# Fitting a minibinder to a phage tail tube protein

A protein surface that mixes greasy side chains, acidic groups and exposed backbone poses a problem of balance. A binder must cover the hydrocarbon without leaving nearby polar groups stripped of both water and partners. Here the surface belonged to a phage tail tube protein from Phenylobacterium terrae, possibly a single domain of it, and the binder had 64 residues. All structures and binding outcomes below are computational predictions, not assay results.

Target: MAYVDPVDAGSILVKIGDGAATEVFAHPNAINLSRGITFNVNADPVELTNLSDQTLPAQTTRKARSFDSNIEGTGRLDSTDVEDWLDWSLSGAKKNIRFEVGGRMITGPYILTSFSITGEAGDYAECSVSLAQAGPITHAAVS

Starting binder: SDREVEELMRRVERMEGGGEPQLQRALEVLRQLLEFRDKPLMRRGLRRNFRKAVEILRAAVAAQ

Computed backbone of the complex, before any changes:
């Protein structure tokens, strides 16, 4: 596994899907100042399913990886945007997130685990958000 | 009133089932909105979110 290369902050995109049949992903203002993703990978033993050809008494598999991810970000929101994020907080809904970095993208469902109003700057709220993975994600190259 | 809402919040925190995720999310939203109740942000339209959160708590209490 290669180490993560440095990436410009402007090349890291977090987009939220609208849930439509032809889903549109848009970058939200709540994570327009800073953003990042953390991957948590655990290699726990996994109970092997029956394999018809298994002849080995034990197999140490790295597939026992528990995989999750968390997205964190900060931004400045007008009142309309804040209302939308608070609605999301209240609903507990899963939303599809597309995380794009370094020519790769990850898409999958996330929930909003934290939305904090940390201050006020003029007509905007300063906000901090946390998203937690809420289902399987897929990987692809951005073409 | 803010006092009535704060009493409602305490009641939900003590009740059986108060730890349910939906109730905890509503409580957190209310804690933040009460912190900013005197700020222009609250005046500009967060009242809808405030009412929704209160209604979630009231429904939980009424269902006891």
């Amino acid at each position: 596994m290669a180490y993560v290369d440095p990436v410009d902050a402007g090349s890291i995109l977090v987009k939220i899907g609208d849930g439509a049949a032809t889903e549109v992903f848009a970058h939200p203002n709540a994570i327009n100042l800073s953003r990042g993703i953390t991957f948590n990978v655990n290699a726990d033993p996994v109970e092997l399913t029956n394999l018809s050809d298994q002849t080995l008494p034990a197999q140490t598999t790295r597939k026992a990886r528990s995989f999750d991810s968390n997205i964190e970000g900060t931004g400045r929101l007008d009142s309309t945007d804040v209302e939308d994020w608070l609605d999301w907080s209240l609903s507990g809904a899963k939303k599809n997130i597309r995380f794009e970095v370094g020519g790769r993208m990850i898409t999958g469902p996330y929930i909003l685990t934290s939305f904090s109003i940390t201050g006020e700057a003029g007509d905007y709220a300063e906000c901090s958000v946390s998203l937690a993975q809420a289902g399987p994600i897929t990987h692809a190259a951005v073409s | 009133s803010d006092r009535e809402v704060e009493e409602l919040m305490r009641r939900v925190e003590r009740m059986e089932g108060g730890g349910e995720p939906q109730l905890q999310r509503a409580l957190e939203v209310l804690r933040q909105l009460l912190e900013f109740r005197d700020k222009p942000l609250m005046r500009r339209g967060l009242r809808r979110n405030f009412r929704k959160a209160v209604e979630i708590l009231r429904a939980a209490v009424a269902a006891q």

The binder's second helix, third helix and intervening loop faced a target helix bearing Glu83, Leu86, Asp87 and Leu90, and strand residues including Phe115, Ile117 and Glu120. Each variant was built on, and compared with, the best design so far, called the template. Mutations always refer to the binder.

## Q32N + L41I + L46S

Gln32, in the second helix, hydrogen-bonded to the target backbone at Phe115 and Ile117. Loop residue Leu41 lay against target Ile117 and Ala125, and Leu46, in the third helix, covered Val82, Glu83 and Leu86. The sequence containing these mutations was predicted to bind much more loosely. Asn32 kept the backbone bonds and Ile41 shifted toward target Asp78 and Ser79, but Ser46 only grazed Leu86, and binder Lys52 lost its salt bridge to Asp87. No single cause could be assigned.

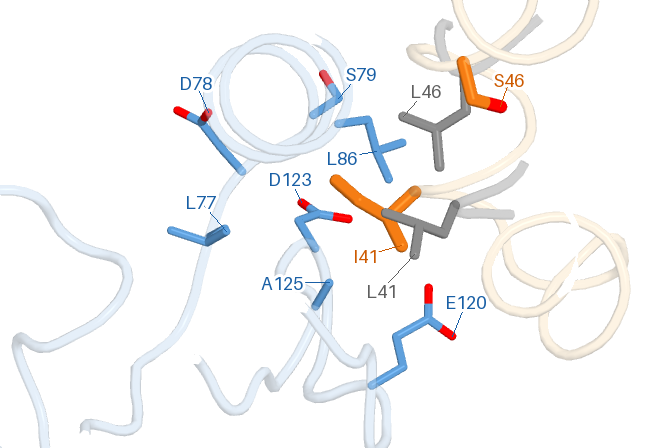
L41I + L46S near target Ser79, Leu86 and Ala125, with old side chains gray, new ones orange and target residues blue. Each close-up shows one of several predicted models, with close polar atoms joined by dashes; a bond that most other predictions lack is treated as absent in the text.

## Q32N + L41I + N49L

The same mutations at 32 and 41 were joined by replacement of Asn49, a third-helix residue hydrogen-bonded to target Glu83 and Asp87. Predicted affinity decreased relative to the template. Leu49 rested on Glu83, Leu86 and Asp87 without those bonds, while binder Arg25 lost its backbone bonds to Ser89 and Ser91. The polar losses may have outweighed the new packing.

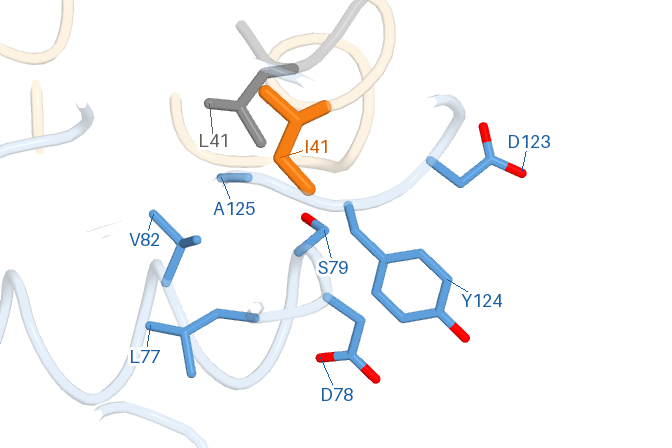
L41I beside target Ser79, Val82, Tyr124 and Ala125.

## R44M + G45A + A53L

In the third helix, Arg44 formed a salt bridge with target Asp123, while Gly45 and Ala53 brushed Glu83 and Leu90, respectively. The computed change in binding was a large decrease, and the complex could not be modelled reliably. Lost charge pairing or crowding at the small residues could have been responsible.

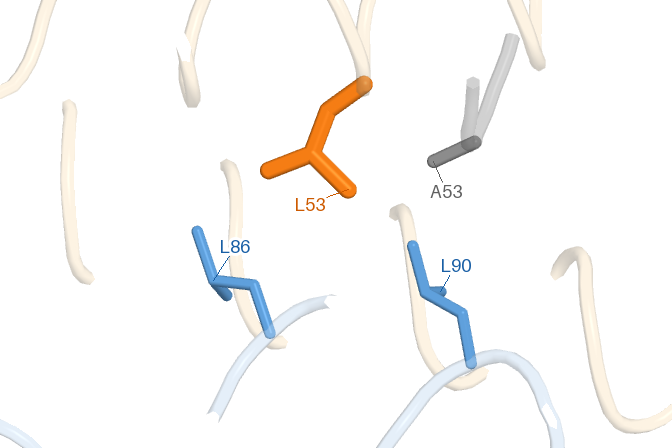
A53L beside target Leu86 and Leu90.

## L46S + R48H + A53K

Leu46 covered the target helix, Arg48 paired with its Glu83 and Asp87, and Ala53 bordered its Leu90. This sequence was predicted to bind far more weakly, with no dependable binding geometry. Histidine, short and mostly neutral, probably replaced arginine poorly, and lysine would have brought charge to a hydrophobic spot.

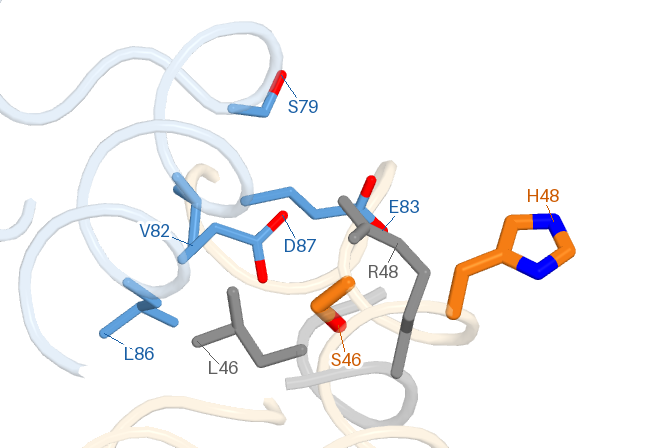
L46S + R48H facing target Val82, Glu83, Leu86 and Asp87.

## Q32F + R44I + R48E

Gln32 bonded to the target strand, while Arg44 and Arg48 engaged target carboxylates. Predicted affinity fell steeply, and the binder's placement became uncertain. Phenylalanine cannot reproduce an amide's hydrogen bonds, isoleucine cannot form a salt bridge, and Glu48 would probably have repelled target Glu83 and Asp87.

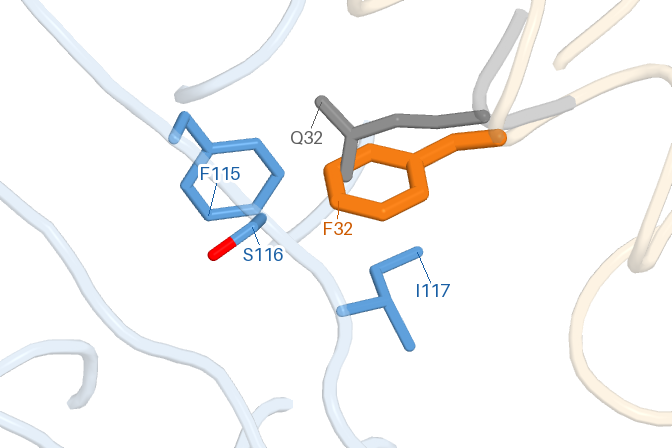
Q32F beside target Phe115, Ser116 and Ile117.

## L33I + P40R + N49F

Leu33, in the second helix, lightly touched target Leu86, loop residue Pro40 grazed Glu120, and Asn49 bonded to Glu83 and Asp87. The calculated effect was a large loss of binding, without a trustworthy complex. An aromatic ring may have been too bulky at 49, although removing proline could also have loosened the loop.

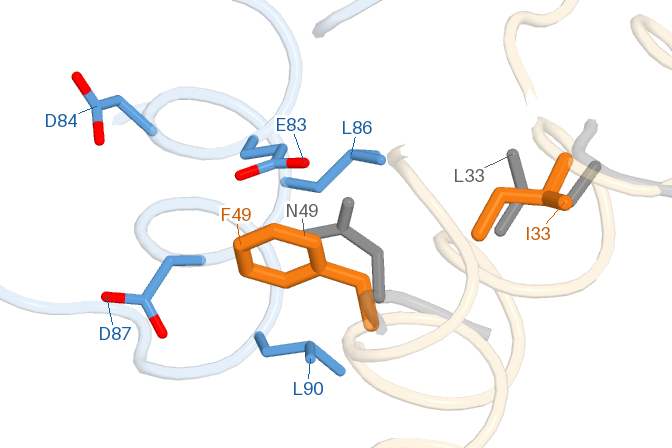
N49F + L33I near target Glu83, Leu86, Asp87 and Leu90.

## Q22R + E28Q + Q32N

Of these second-helix residues, only Gln32 had steady target contacts, with the Phe115 and Ile117 backbone. The variant was predicted to bind more loosely. Arg22 stayed clear, Gln28 skimmed target Phe115 and Ser116, and Asn32 preserved the bonds while meeting Ser116. The contacts did not explain the decline.

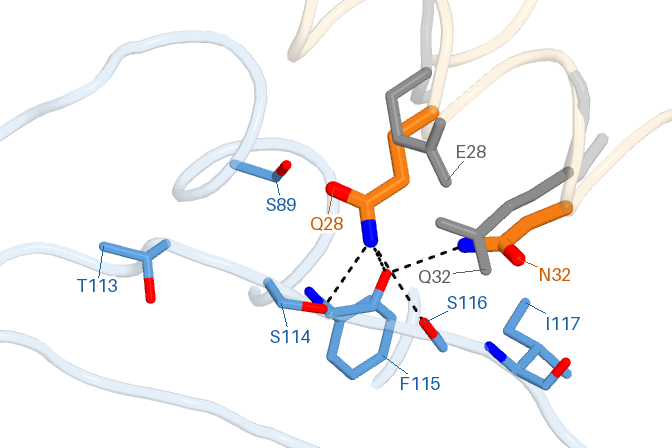
Q32N + E28Q along target Ser114, Phe115, Ser116 and Ile117.

## A26V + L33K + A53R

Ala26, in the second helix, and Ala53 both lay at the edge of target Leu90, while Leu33 bordered Leu86. Modelled affinity dropped far below the template's, and no reliable arrangement emerged. Lysine and arginine are costly to desolvate, which probably made them poor neighbors for these leucines.

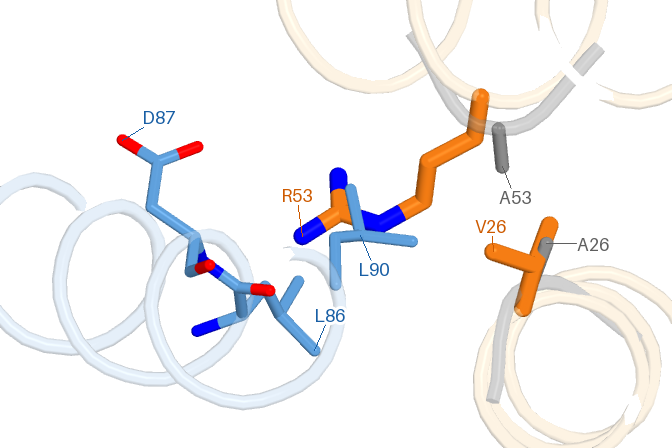
A53R + A26V, laid onto the template's pose, near target Leu86 and Leu90.

## V29I + G45L + N49L

Val29, in the second helix, sat against target Leu86 and Leu90, Gly45 just reached Glu83, and Asn49 bonded to Glu83 and Asp87. The computed result was a large decrease in binding, with the docking unresolved. Leu49 had been accommodated before, so added bulk at 29 or 45 was the likelier obstacle.

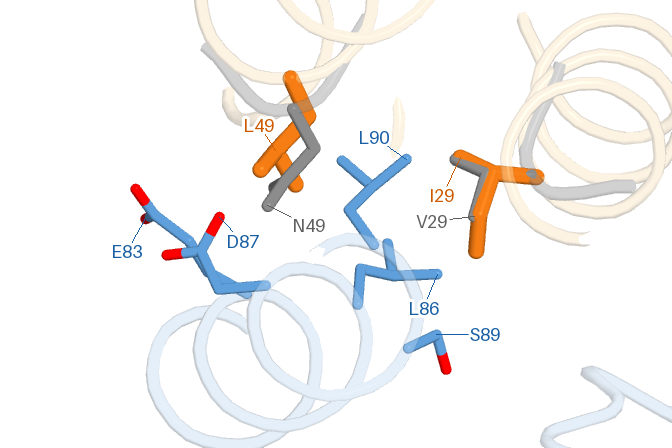
N49L + V29I facing target Leu86, Asp87, Ser89 and Leu90.

## L46M + N49L + A59E

Leu46 and Asn49 both lay on the target helix around Glu83 and Leu86, whereas Ala59, farther along the third helix, had no lasting contact. This sequence was predicted to bind about as tightly as the template, which was retained. Met46 met target Ser79, Val82 and Glu83, Leu49 covered Glu83, Leu86 and Asp87, and Glu59 remained free. Hydrophobic contact apparently offset the lost hydrogen bonds.

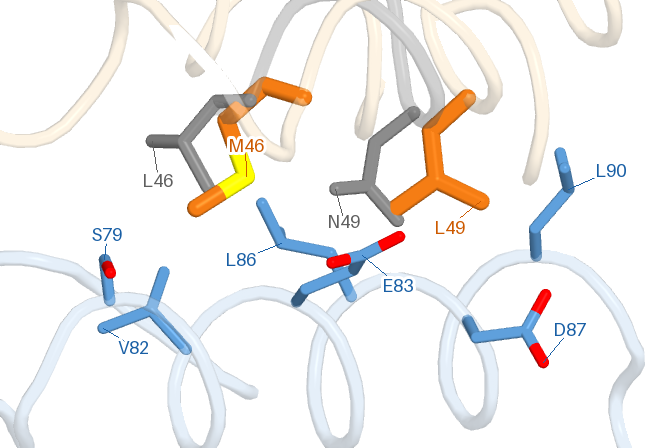
N49L + L46M against target Ser79, Val82, Glu83, Leu86 and Asp87.

## L33Y + L46Q + K52F

Leu33 and Leu46 shared target Leu86, and third-helix Lys52 paired with Asp87 while leaning on Leu90. Predicted affinity decreased sharply, and the model gave no credible complex. Aromatic bulk at 33 or 52 may have kept the helices from seating.

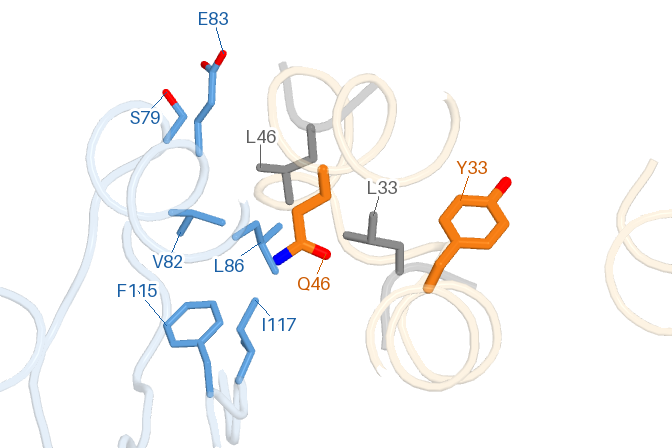
L46Q + L33Y near target Val82, Leu86, Phe115 and Ile117.

## L41I + L46S + N49L

Leu41 touched target Ile117 and Ala125, Leu46 covered Val82, Glu83 and Leu86, and Asn49 bonded to Glu83 and Asp87. The computed change in binding was an increase, and this variant became the template. Ile41 settled on target Tyr124 and Ala125, Ser46 barely reached Glu83, and Leu49 spanned Leu86, Asp87 and Leu90. Binder Met42 gained contact with Leu86, and Lys39 with Glu120.

Shrinking residue 46 may have let Met42 and Leu49 take over the hydrophobic patch. Each mutation had already appeared in a variant predicted to be weaker, so the benefit seemed to depend on context.

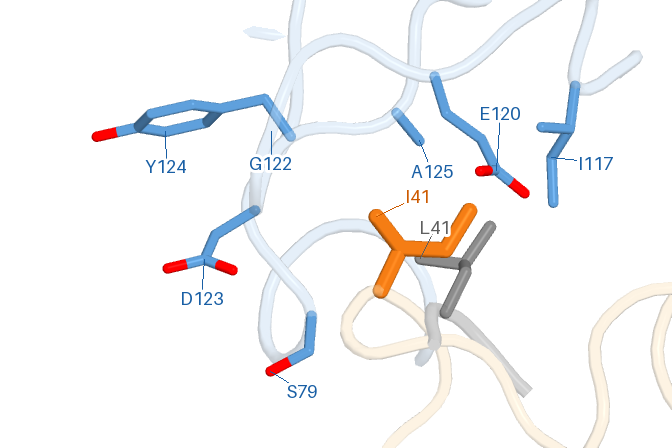
L41I beside target Glu120, Tyr124 and Ala125.

## K39L + R43F + G45A

In the new template's loop, Lys39 lay against target Glu120, and Arg43 touched Ser79 and hydrogen-bonded to Thr80. Gly45 grazed Glu83. The sequence with these mutations was predicted to bind less tightly. Leu39 still touched Glu120, but Phe43 and Ala45 had no steady partners, and binder Met42 left Leu86. This polar edge seemed to suit basic side chains better than hydrophobic ones.

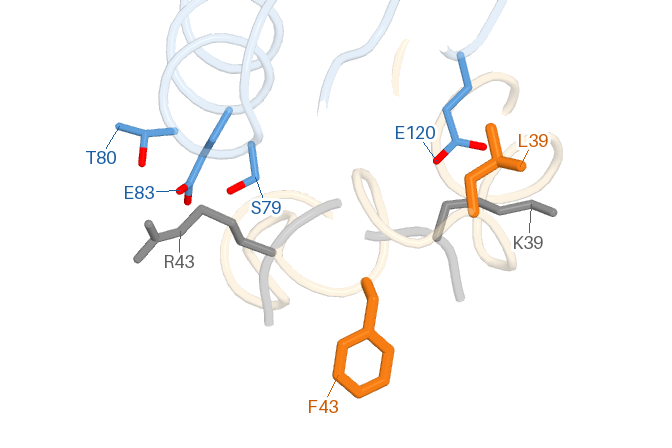
K39L + R43F near target Ser79, Thr80 and Glu120.

## Q32Y + K39R + P40Y

Gln32 now touched target Leu86 as well as bonding to the strand. Lys39 met Glu120, and Pro40 brushed Ser79 and Asp123. Predicted affinity was greatly reduced, and the binding mode was undefined. Like phenylalanine, tyrosine at 32 probably could not replace the amide, though the loop mutations may have contributed.

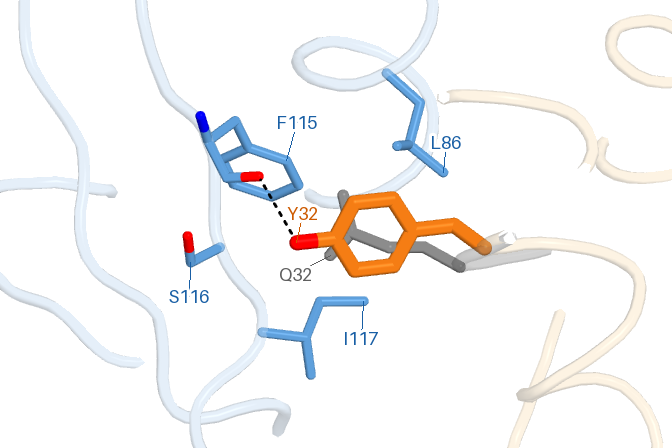
Q32Y beside target Leu86, Phe115 and Ile117.

## A26S + F36M + I56V

Ala26 grazed target Leu90, second-helix Phe36 rested on Ile117, and third-helix Ile56 pressed against Leu90. The calculation gave a large decrease in binding. Ser26 and Met36 kept the same partners, but Val56 no longer held Leu90, and binder Met42 lost Leu86. Thinner hydrophobic coverage was a plausible cause.

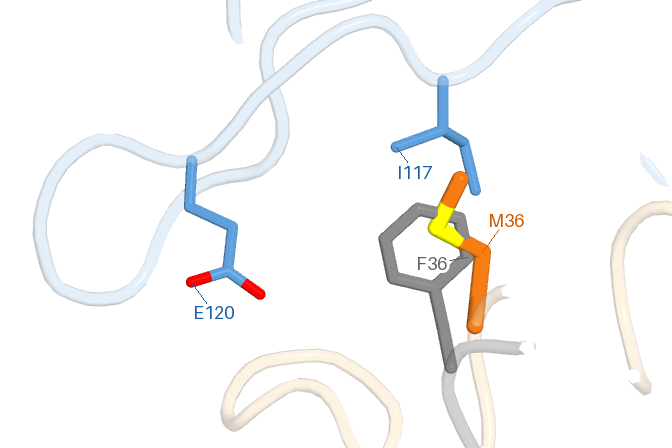
F36M near target Ile117 and Glu120.

## E7A + E28S + K52Q

Glu7, in the first helix, and Glu28 had no steady target contacts, while Lys52 paired with target Asp87 and touched Leu90. This sequence was predicted to bind more tightly and became the template. Ala7 stayed clear, Ser28 skimmed target Phe115, and Gln52 only brushed Asp87 and Leu90. The contacts did not account for the gain, although removing glutamates may have eased repulsion from the acidic target.

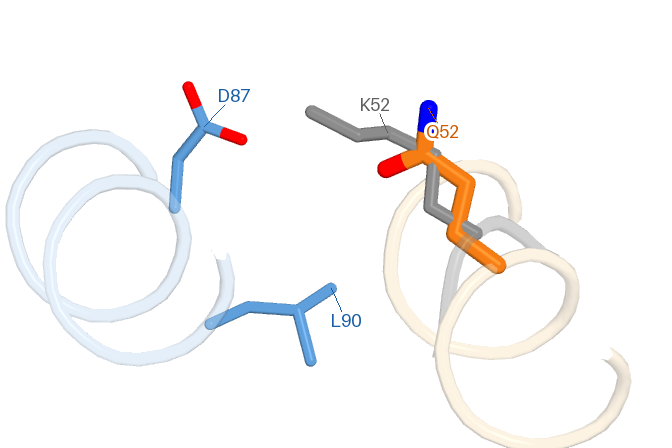
K52Q beside target Asp87 and Leu90.

## E4A + E6R + Q32N

First-helix Glu4 and Glu6 had no persistent target partners, whereas Gln32 engaged Leu86 and the strand backbone. Modelled affinity decreased relative to the template. Asn32 kept its backbone bonds, but binder Arg25 lost its bond to Ser89, Lys39 its salt bridge to Glu120, and Ala53 its contact with Leu90. The shorter amide may have reached the strand only by displacing the binder.

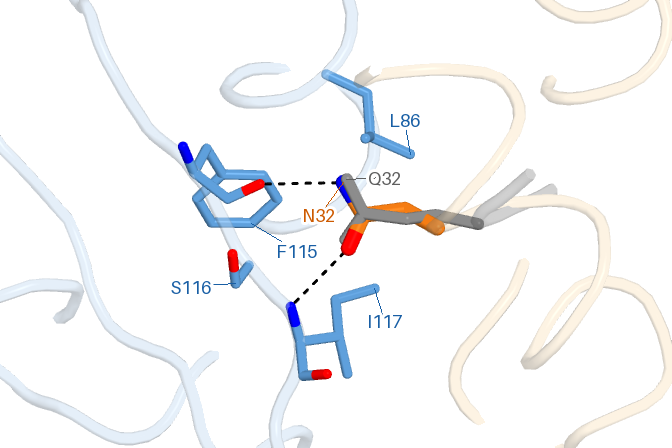
Q32N against target Leu86, Phe115 and Ile117.

## Q32N + E35A + M42F

Gln32 held the target strand, second-helix Glu35 had no steady contact, and loop residue Met42 covered target Val82 and Leu86. The computed loss of binding was large. Asn32 again kept its bonds and Ala35 stayed free, while Phe42 exchanged Leu86 for Ile117. Binder Arg25 again lost its bond to Ser89, and Ala53 left Leu90. The rigid ring may have compounded a shift caused by asparagine.

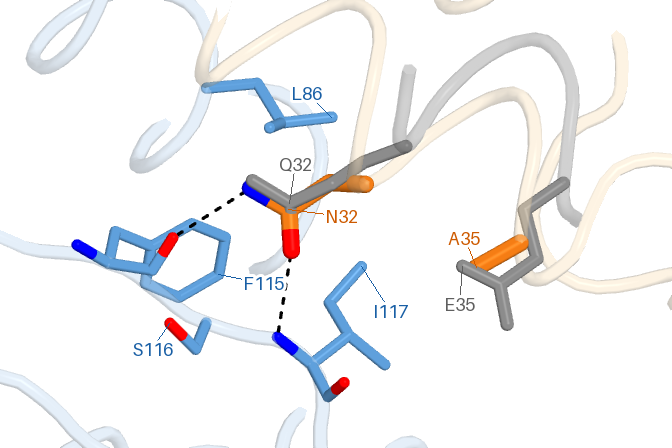
Q32N + E35A near target Leu86, Phe115, Ser116 and Ile117.

## Q32F + I41R + I56L

Gln32 bonded to the target strand, Ile41 lay on Tyr124 and Ala125, and Ile56 covered Leu90. This variant was predicted to bind much more loosely, and its position could not be established. Losing the amide at 32 and putting charge into the hydrophobic contact at 41 were both plausible causes.

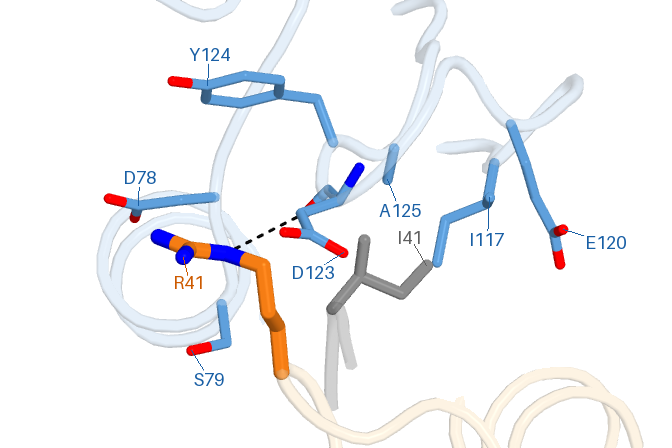
I41R near target Glu120, Asp123, Tyr124 and Ala125.

## The resulting design

The best design carried L41I + L46S + N49L together with E7A + E28S + K52Q. It was predicted to bind far better than the starting sequence, through a confidently modelled interface.

Final binder: SDREVEALMRRVERMEGGGEPQLQRALSVLRQLLEFRDKPIMRRGSRRLFRQAVEILRAAVAAQ

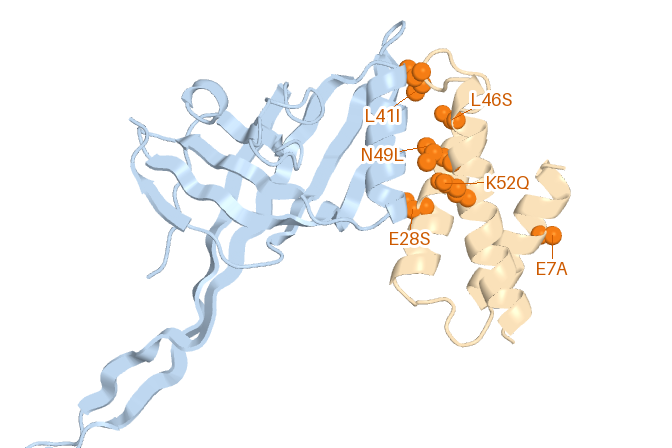
The final complex, with the target pale blue, the binder pale orange and side chains that differ from the start as orange spheres.

## What the predictions favor at this site

The predictions favored closely fitted aliphatic side chains over target Leu86 and Leu90, supplied by binder Val29, Leu33, Met42, Leu49, Ala53 and Ile56. Binder Phe36 covered target Ile117, and Ile41 covered Tyr124 and Ala125. A small serine at 46 was favored in combination with Ile41, Leu49 and Gln32.

Around this core, the models favored polar anchors. Binder Gln32 bonded to the target backbone at Phe115 and Ile117, and Arg25 to that at Ser89 and Leu90. Binder Lys39, Arg43 and Arg48 engaged target Glu120, Ser79 and Asp87, respectively. The salt bridge from residue 52 appeared dispensable.

Every variant that replaced Gln32 was predicted to bind worse, even when asparagine preserved the backbone bonds. The predictions also argued against bulk at 45 and 53, charge at 33, 41 and 53, loss of the basic residue at 48, and new aromatic rings in the interface. Because no mutation was tested alone, these preferences remained inferences from combinations.